Mutating a nanobody against a Sphingobacterium response regulator

The target is a response regulator from Sphingobacterium, or possibly one domain of it. The binding site is a largely hydrophobic helical surface bordered by loops.

Target sequence: MKRKKIFICDDDRGITDMLQMIFQLSDVDVVVENNSVLAYDAIVRLMPDVVIVDLWMPVVSGDLLIKNIKGNPLLRDVYVICISASRDGKAVATEAGADRFIAKPFDLDDVLHAIDEGPGIKII

Starting nanobody, numbered sequentially rather than by an antibody scheme: QVQLQESGGGLVQPGGSLRLSCAASGSIGSSDIVGWYRQAPGKQREPVAISLTEDITKYAEPVKGRFTISRDNAQNKVYLQMNSLKPEDTAVYYCWLFNFRTQSSSWGQGTQVTVSS

The two are predicted to dock like this:
Amino acid sequence: MKRKKIFICDDDRGITDMLQMIFQLSDVDVVVENNSVLAYDAIVRLMPDVVIVDLWMPVVSGDLLIKNIKGNPLLRDVYVICISASRDGKAVATEAGADRFIAKPFDLDDVLHAIDEGPGIKII
Amino acid sequence: QVQLQESGGGLVQPGGSLRLSCAASGSIGSSDIVGWYRQAPGKQREPVAISLTEDITKYAEPVKGRFTISRDNAQNKVYLQMNSLKPEDTAVYYCWLFNFRTQSSSWGQGTQVTVSS
């Protein structure tokens, strides 16, 4: 079976380090990009199954990145999970086209449940 | 922020055992993630073992069956029992904790493990 690919874009290294460690010890391929400017081109090259994106990032915001992903026909099947501490975050993410929203602060189950229920990726 | 301090590293012969300890300066919550990384000379840091909950652990393939992560949340300690050590296990070992309340990682300063005859 082909390994699932997860792309993570968040400028918060604490969160990306945690997610990367979990996924690296699991049966998935993971790529982390802390620089939002580089994210879209990396996503096009990687063609991930899942994108996990923070809403508030310097230079390129998460909602713009989500819109660009969902506006690209080659990426329409990418499952997009948006994470945000923003008060308006769920509404902004939904309008941009995110498939799932997770509010910060979150626990581990919030993330694991999202990637299981949507794309069917089990980390256990 | 929680400070982490590793101990228990040293020089050991192939086939030997070591137990690494990590003391946390504050509370380790039951939902906090704890783990061990290692970095060999000239290589990238790599994950070794993680405790997602007190009951759920994961290991890197090269150490499965030889290493065991455990934790004592009451004493704010994390352990790595390393058995059947190989020269390839030579590295600086770092304790790591992710605190879900603060959404942040903490790293220890590292302890050297050298496996050589």

At the outset, the binder's framework and CDR2 cover the target's Met21, Ile22 and Leu25, while CDR3 lies over the target's Gly14, Ile15, Met18 and the stretch from Pro105 to Leu108. All structures and outcomes here are computed, with nothing measured in a laboratory. Each variant is built on and compared with the incumbent, the best design so far. Mutations are always in the binder.

The first variant changes Ile33 to Trp in CDR1 and Phe100 to Val in CDR3. Ile33 touches the target's Met18, and Phe100 lies against its Met18, Phe106, Asp107 and Leu108. Predicted affinity decreases sharply. Trp33 reaches further, to Ile22 and Leu108, but Val100 has no stable contact and CDR2 loses its hold on the target's Ile123. The bulky indole may displace its neighbors just as the shorter valine withdraws.

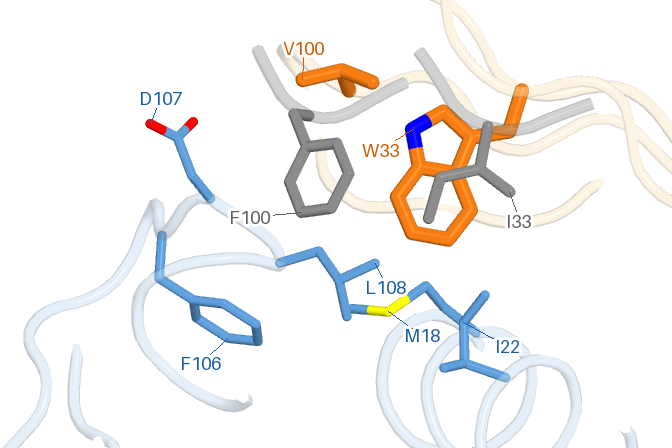
Ile33 to Trp and Phe100 to Val (old side chains gray, new ones orange) beside target Met18, Ile22, Phe106 and Leu108 (blue). Here and below, any dashes link polar atoms that lie close in one sampled model; the description keeps to bonds found in a majority of the models.

Next come Thr53 to Pro in CDR2 and Gln103 to Met in CDR3. Thr53 has no lasting contact, while Gln103 rests on the target's Pro105 and Phe106 and hydrogen bonds to the latter's backbone. This is a better predicted binder, and it becomes the incumbent. Met103 gives up the bond but adds the target's Ile15, and Pro53 grazes its Leu108. Methionine plausibly suits this nonpolar patch and proline may stiffen CDR2, though their effects cannot be separated.

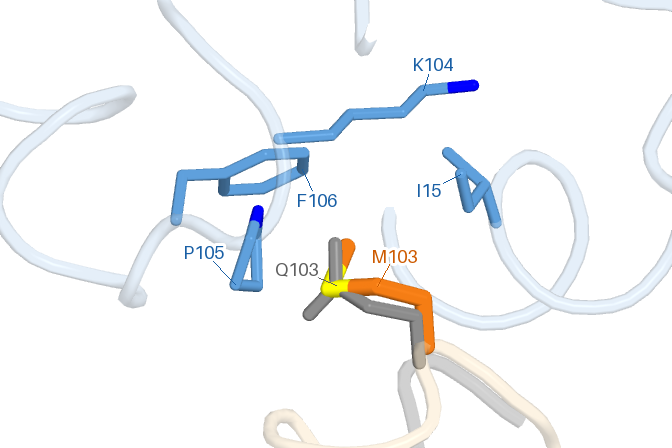
Gln103 to Met, with target Ile15, Pro105 and Phe106.

Pro53 to Ser is then paired with Ser105 to Gly in CDR3. The proline only brushes the target's Leu108, and the serine hydrogen bonds to its Gly14 backbone. Predicted affinity decreases. Neither replacement keeps a steady contact, and both allow more backbone freedom, which may make the loops costlier to order.

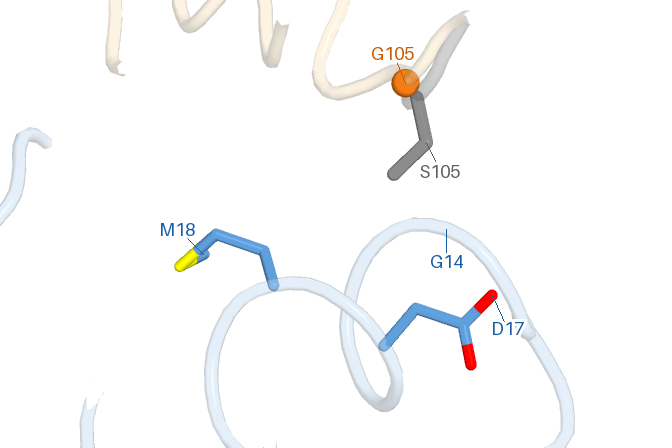
Ser105 to Gly, with target Gly14, Asp17 and Met18.

Another variant takes Phe98 to Tyr and Ser105 to Gln. Phe98, in CDR3, covers the target's Gly14, Ile15 and Met18, near the serine's bond to Gly14. Predicted affinity is essentially unchanged, so the incumbent stays. Tyr98 loses Ile15, while Gln105 lies against Gly14 and hydrogen bonds to the target's Asp17. A loss and a gain may cancel, or both mutations may be neutral.

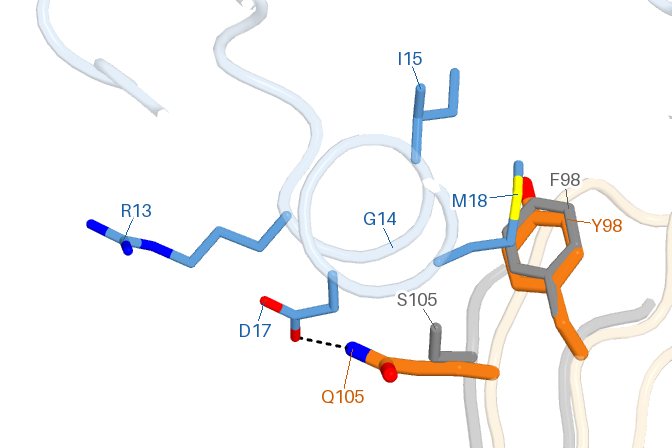
Phe98 to Tyr and Ser105 to Gln, with target Gly14, Ile15, Asp17 and Met18.

Phe100 to Met and Met103 to Gln alter the residues that both touch the target's Phe106. The result is a comparable predicted binder and is not adopted. Met100 retains only Asp107 and Leu108, while Gln103 covers Ile15, Pro105 and Phe106 as methionine does. A long, flexible side chain seems adequate at 103, hinting that Pro53 contributed to the earlier gain.

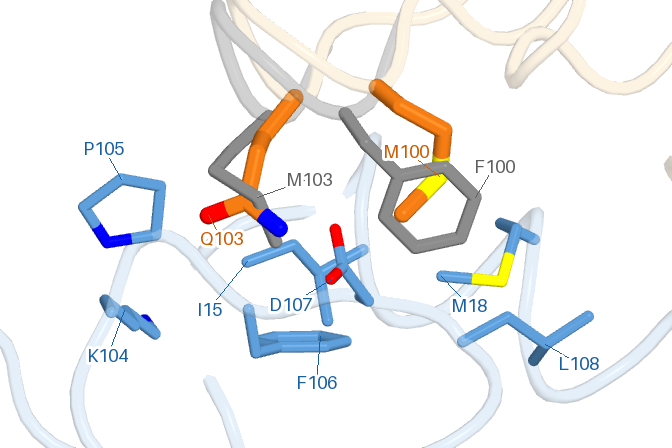
Phe100 to Met and Met103 to Gln, with target Ile15, Pro105, Phe106 and Leu108.

In CDR2, Ile50 to Tyr joins Leu52 to Phe. Ile50 sits on the target's Met21, Ile22 and Leu25, and Leu52 on its Leu108 and Ile124. This is a much poorer predicted binder. Tyr50 hydrogen bonds to the Met21 backbone and Phe52 adds Ile22, but the binder's Pro47 loses Met21 and its Phe98 loses Ile15. The rings probably shift the nanobody on the helix, at a cost the new contacts do not repay.

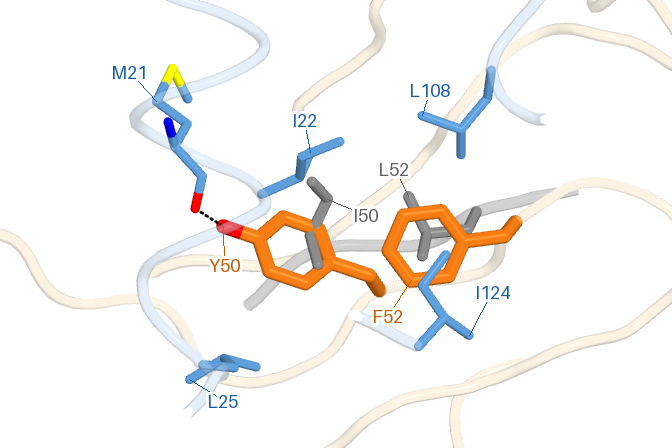
Ile50 to Tyr and Leu52 to Phe, with target Met21, Ile22, Leu25 and Leu108.

Back in CDR3, the mutations are Phe100 to Ile and Arg101 to Lys. Phe100 spans the target's Met18 and Phe106 to Leu108, whereas Arg101 only skims its Pro105. Predicted affinity goes down. Ile100 is left with a faint touch on Phe106, and Lys101 with nothing stable. Preserving hydrophobicity and charge is apparently not enough when the shapes change.

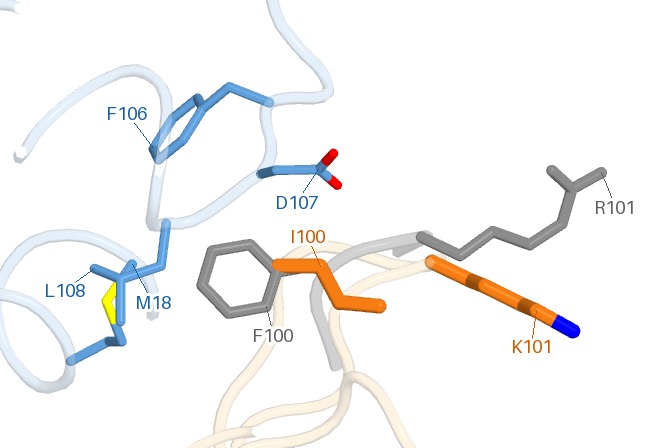
Phe100 to Ile and Arg101 to Lys, with target Met18, Phe106, Asp107 and Leu108.

Lys58 to Tyr is tried with Arg101 to Tyr. Lys58, in CDR2, lies along the target's Leu25 and Ile124 and hydrogen bonds to its Ile123 backbone, while Arg101 brushes Pro105. A large decrease in predicted affinity follows. Tyr58 keeps only Leu25, Tyr101 makes no steady contact, and the binder's Leu52 and Ile56 both lose Ile124. The ring at 58 may push the target's C-terminal tail away, although losing the arginine could also matter.

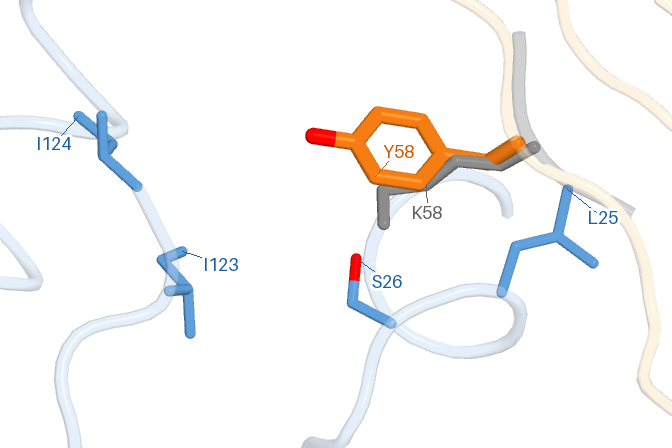
Lys58 to Tyr, with target Leu25, Ile123 and Ile124.

The next pair is Ile56 to Leu in CDR2 and Met103 to Phe. Ile56 contacts the target's Ile124, and Met103 its Ile15, Pro105 and Phe106. The variant is a poorer predicted binder. Leu56 scarcely reaches Ile124. Phe103 adds the target's Lys104, but Phe98 loses Ile15 and Leu52 loses Leu108, so the rigid ring may disturb packing elsewhere.

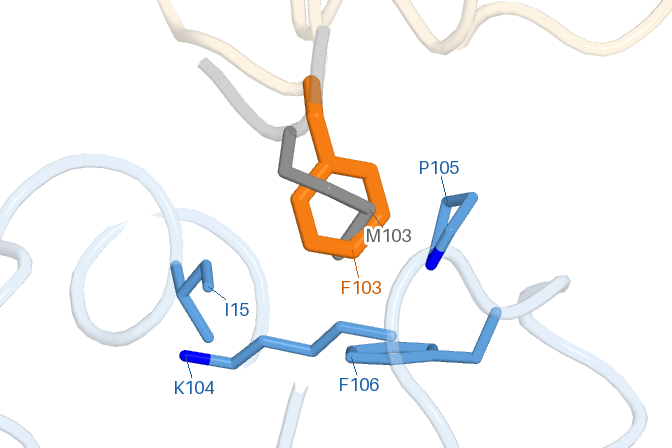
Met103 to Phe, with target Ile15, Lys104, Pro105 and Phe106.

Arg101 to Asn and Ser105 to Lys replace a light touch on the target's Pro105 and a hydrogen bond to its Gly14. Predicted affinity decreases steeply. Asn101 has no stable contact, yet Lys105 forms a salt bridge with the target's Asp17. The contacts explain this poorly, though exposed salt bridges often contribute little and the arginine may help shape CDR3.

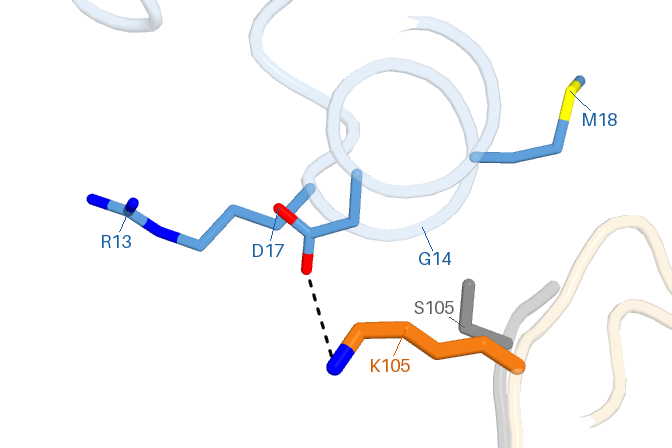
Ser105 to Lys, with target Arg13, Gly14 and Asp17.

Ile50 to Thr and Phe100 to Ser put small polar residues where hydrophobic ones meet the target's Met21, Ile22 and Leu25 and its Met18 and Phe106 to Leu108. Predicted affinity holds level, and the incumbent remains. Thr50 keeps Met21 and Leu25, while Ser100 only grazes Pro105 and Phe106. The binder's Tyr37 and Trp107 gain hydrogen bonds to the target's Asp17, which may compensate. The ring at 100 is thus dispensable in at least one setting.

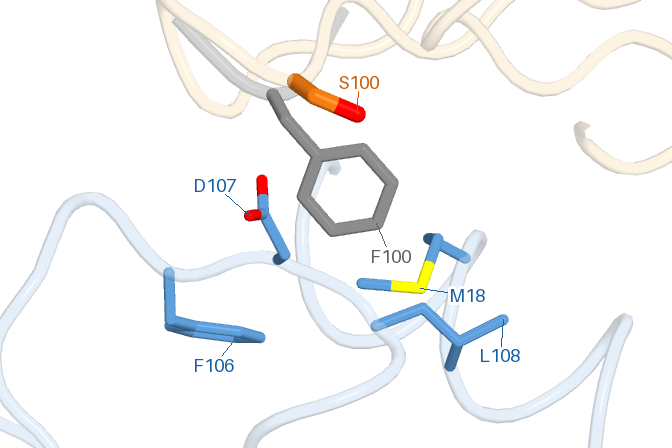
Phe100 to Ser, with target Met18, Phe106, Asp107 and Leu108.

Phe100 to Ile returns, now with Arg101 to Tyr, again altering the broad contact around the target's Phe106 and the marginal one with its Pro105. Predicted affinity decreases. Ile100 merely skims Pro105, Phe106 and Leu108, and Tyr101 skims Pro105. Since methionine and serine were tolerated at 100, branching close to the backbone may be the trouble, but the loss of Arg101 fits equally well.

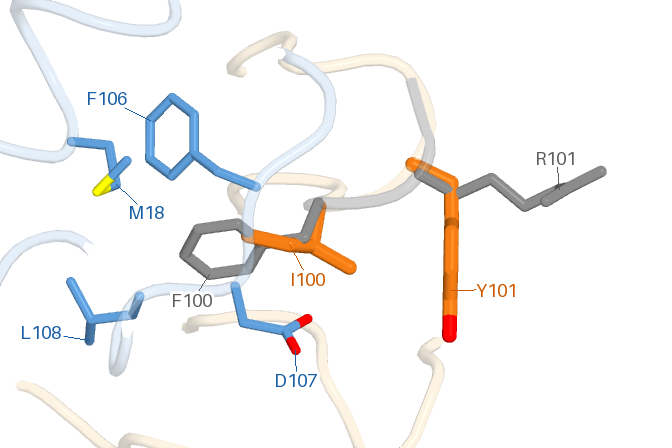
Phe100 to Ile and Arg101 to Tyr, with target Met18, Phe106 and Leu108.

Met103 to Ile comes with Ser105 to His. The methionine bridges the target's Ile15, Pro105 and Phe106, and the serine bonds to its Gly14. The pair makes a far poorer predicted binder. Ile103 retains only Ile15, His105 barely reaches Gly14 and Asp17, and Phe98 slips off Ile15. Isoleucine is probably too short to bridge helix and loop, and histidine supplies no replacement bond.

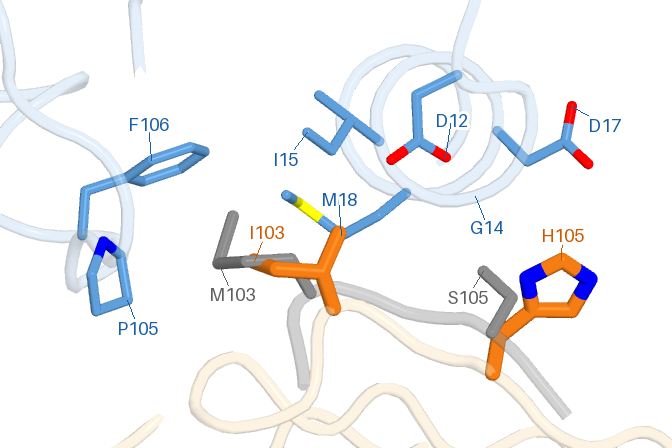
Met103 to Ile and Ser105 to His, with target Gly14, Ile15, Asp17 and Phe106.

Lys58 to Leu is combined with Ser105 to Gln. Lys58 contacts the target's Leu25 and its tail at Ile123 and Ile124, while Ser105 bonds to its Gly14. Predicted affinity increases, and this variant takes over as incumbent. Leu58 keeps Leu25 but has no bond to the tail, and Gln105 again hydrogen bonds to Asp17. Leucine likely suits the hydrophobic surface better than a charged residue does, though neither mutation is tested alone.

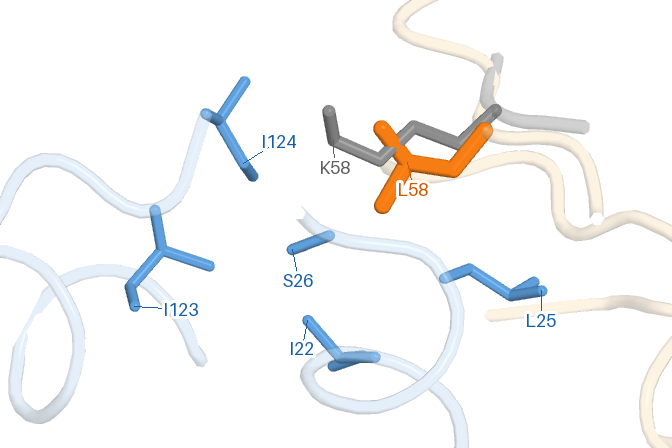
Lys58 to Leu, with target Leu25, Ile123 and Ile124.

Ile33 to Ala and Ile50 to Val follow. In this incumbent, Ile33 touches the target's Met18, and Ile50 its Met21 and Leu25. The outcome is a better predicted binder, which becomes the new incumbent. Val50 keeps the same partners, Ala33 has no steady contact, and Phe100 loses the target's Phe106. The contacts do not explain the gain, but less bulk may let the helix settle more comfortably.

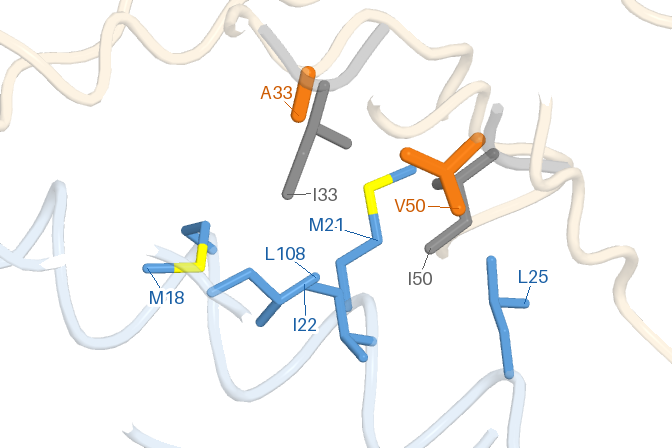
Ile33 to Ala and Ile50 to Val, with target Met18, Met21 and Leu25.

Tyr59 to Asp in CDR2 accompanies Met103 to Asn. Tyr59 grazes the target's Leu25, and Met103 covers its Ile15, Pro105 and Phe106. Predicted affinity declines. Asp59 still grazes Leu25, while Asn103 keeps the methionine's partners and adds a hydrogen bond to the Phe106 backbone. The contacts show no obvious cause, although placing either polar group by a nonpolar surface could carry a cost.

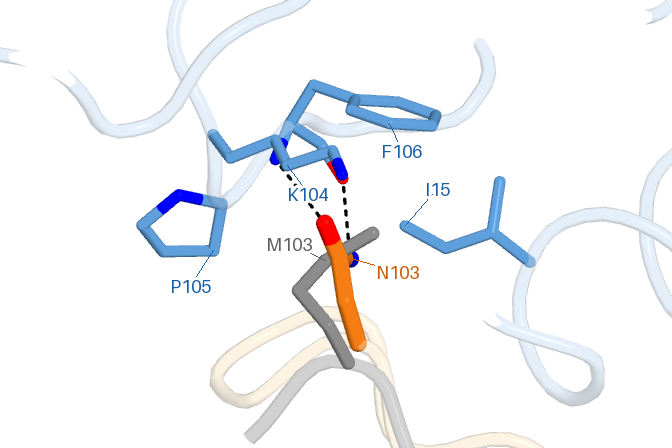
Met103 to Asn, with target Ile15, Pro105 and Phe106.

Leu52 to Phe is revisited alongside Arg101 to Leu. Leu52 now rests on the target's Ile22 and Leu108, and Arg101 brushes its Pro105. This proves a poorer predicted binder. Both replacements keep the same partners, so contacts say little here. Every variant with Phe52 or without Arg101 has fared worse, and either could be responsible.

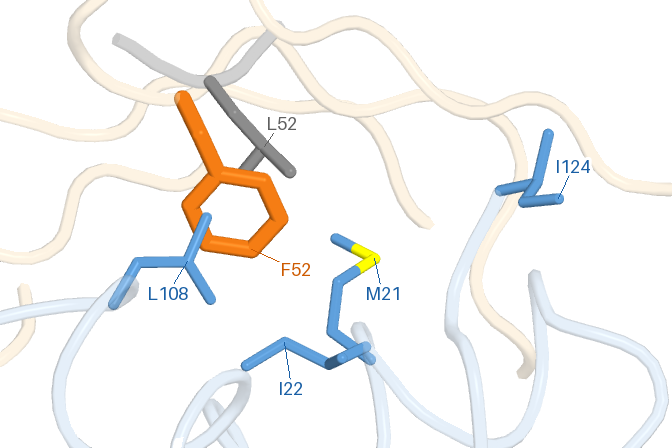
Leu52 to Phe, with target Met21, Ile22 and Leu108.

Leu52 to Ile and Tyr59 to Phe modify the packing on the target's Ile22 and Leu108 and the light touch on its Leu25. Predicted affinity stays about the same, and the incumbent stands. Ile52 keeps Leu108, Val50 picks up Ile22, and Phe59 still grazes Leu25. Neighboring aliphatic residues seem able to share this surface.

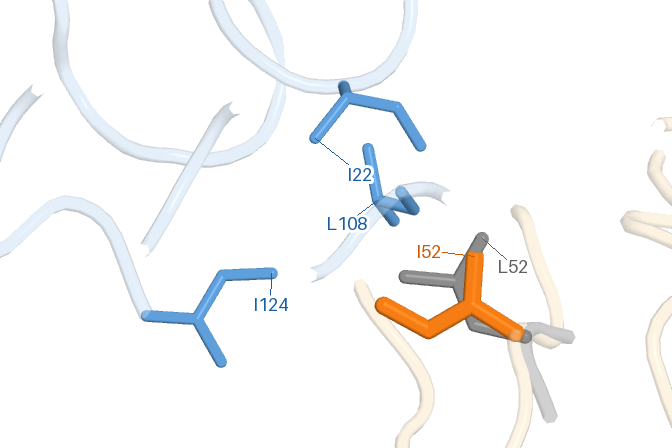
Leu52 to Ile, with target Ile22, Leu108 and Ile124.

The best design carries Ile33 to Ala, Ile50 to Val, Thr53 to Pro, Lys58 to Leu, Gln103 to Met and Ser105 to Gln. It is a far better predicted binder than the start, with a confidently modelled interface.

Final sequence: QVQLQESGGGLVQPGGSLRLSCAASGSIGSSDAVGWYRQAPGKQREPVAVSLPEDITLYAEPVKGRFTISRDNAQNKVYLQMNSLKPEDTAVYYCWLFNFRTMSQSWGQGTQVTVSS

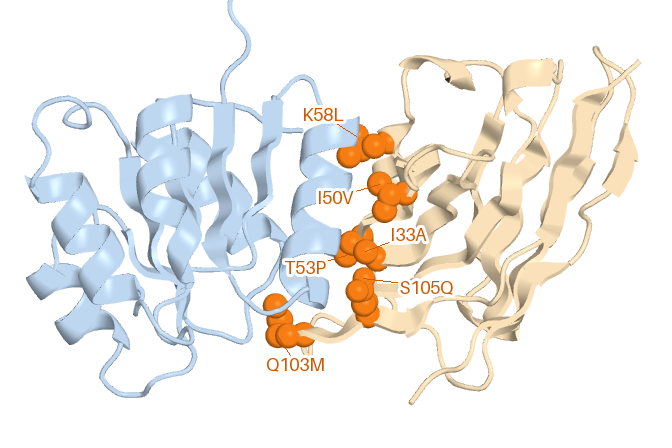
The final complex, with the target pale blue, the binder pale orange and the mutated side chains as orange spheres.

Against this target, the predictions favor close hydrophobic coverage without excess bulk. The binder's Tyr37, Pro47, Trp96 and Phe98, all retained from the start, cover the helix from the target's Gly14 to Leu25. Modest aliphatic residues at binder positions 50, 52, 56 and 58 suit the target's Met21, Ile22, Leu25, Leu108 and Ile124, together with a small residue at 33 and proline at 53. In CDR3, the predictions favor a long, flexible side chain at 103 across the target's Ile15, Pro105 and Phe106, and glutamine at 105 to bond with its Asp17. Phe100 covers the target's Met18 and Leu108 but is sometimes replaceable, while Arg101 seems worth keeping despite its slight contact.

The predictions disfavor aromatic rings at binder positions 33, 50, 52, 58 and 103, valine or isoleucine at 100, shorter side chains at 103, and glycine, lysine or histidine at 105. Because every mutation came with a partner, these preferences remain inferences.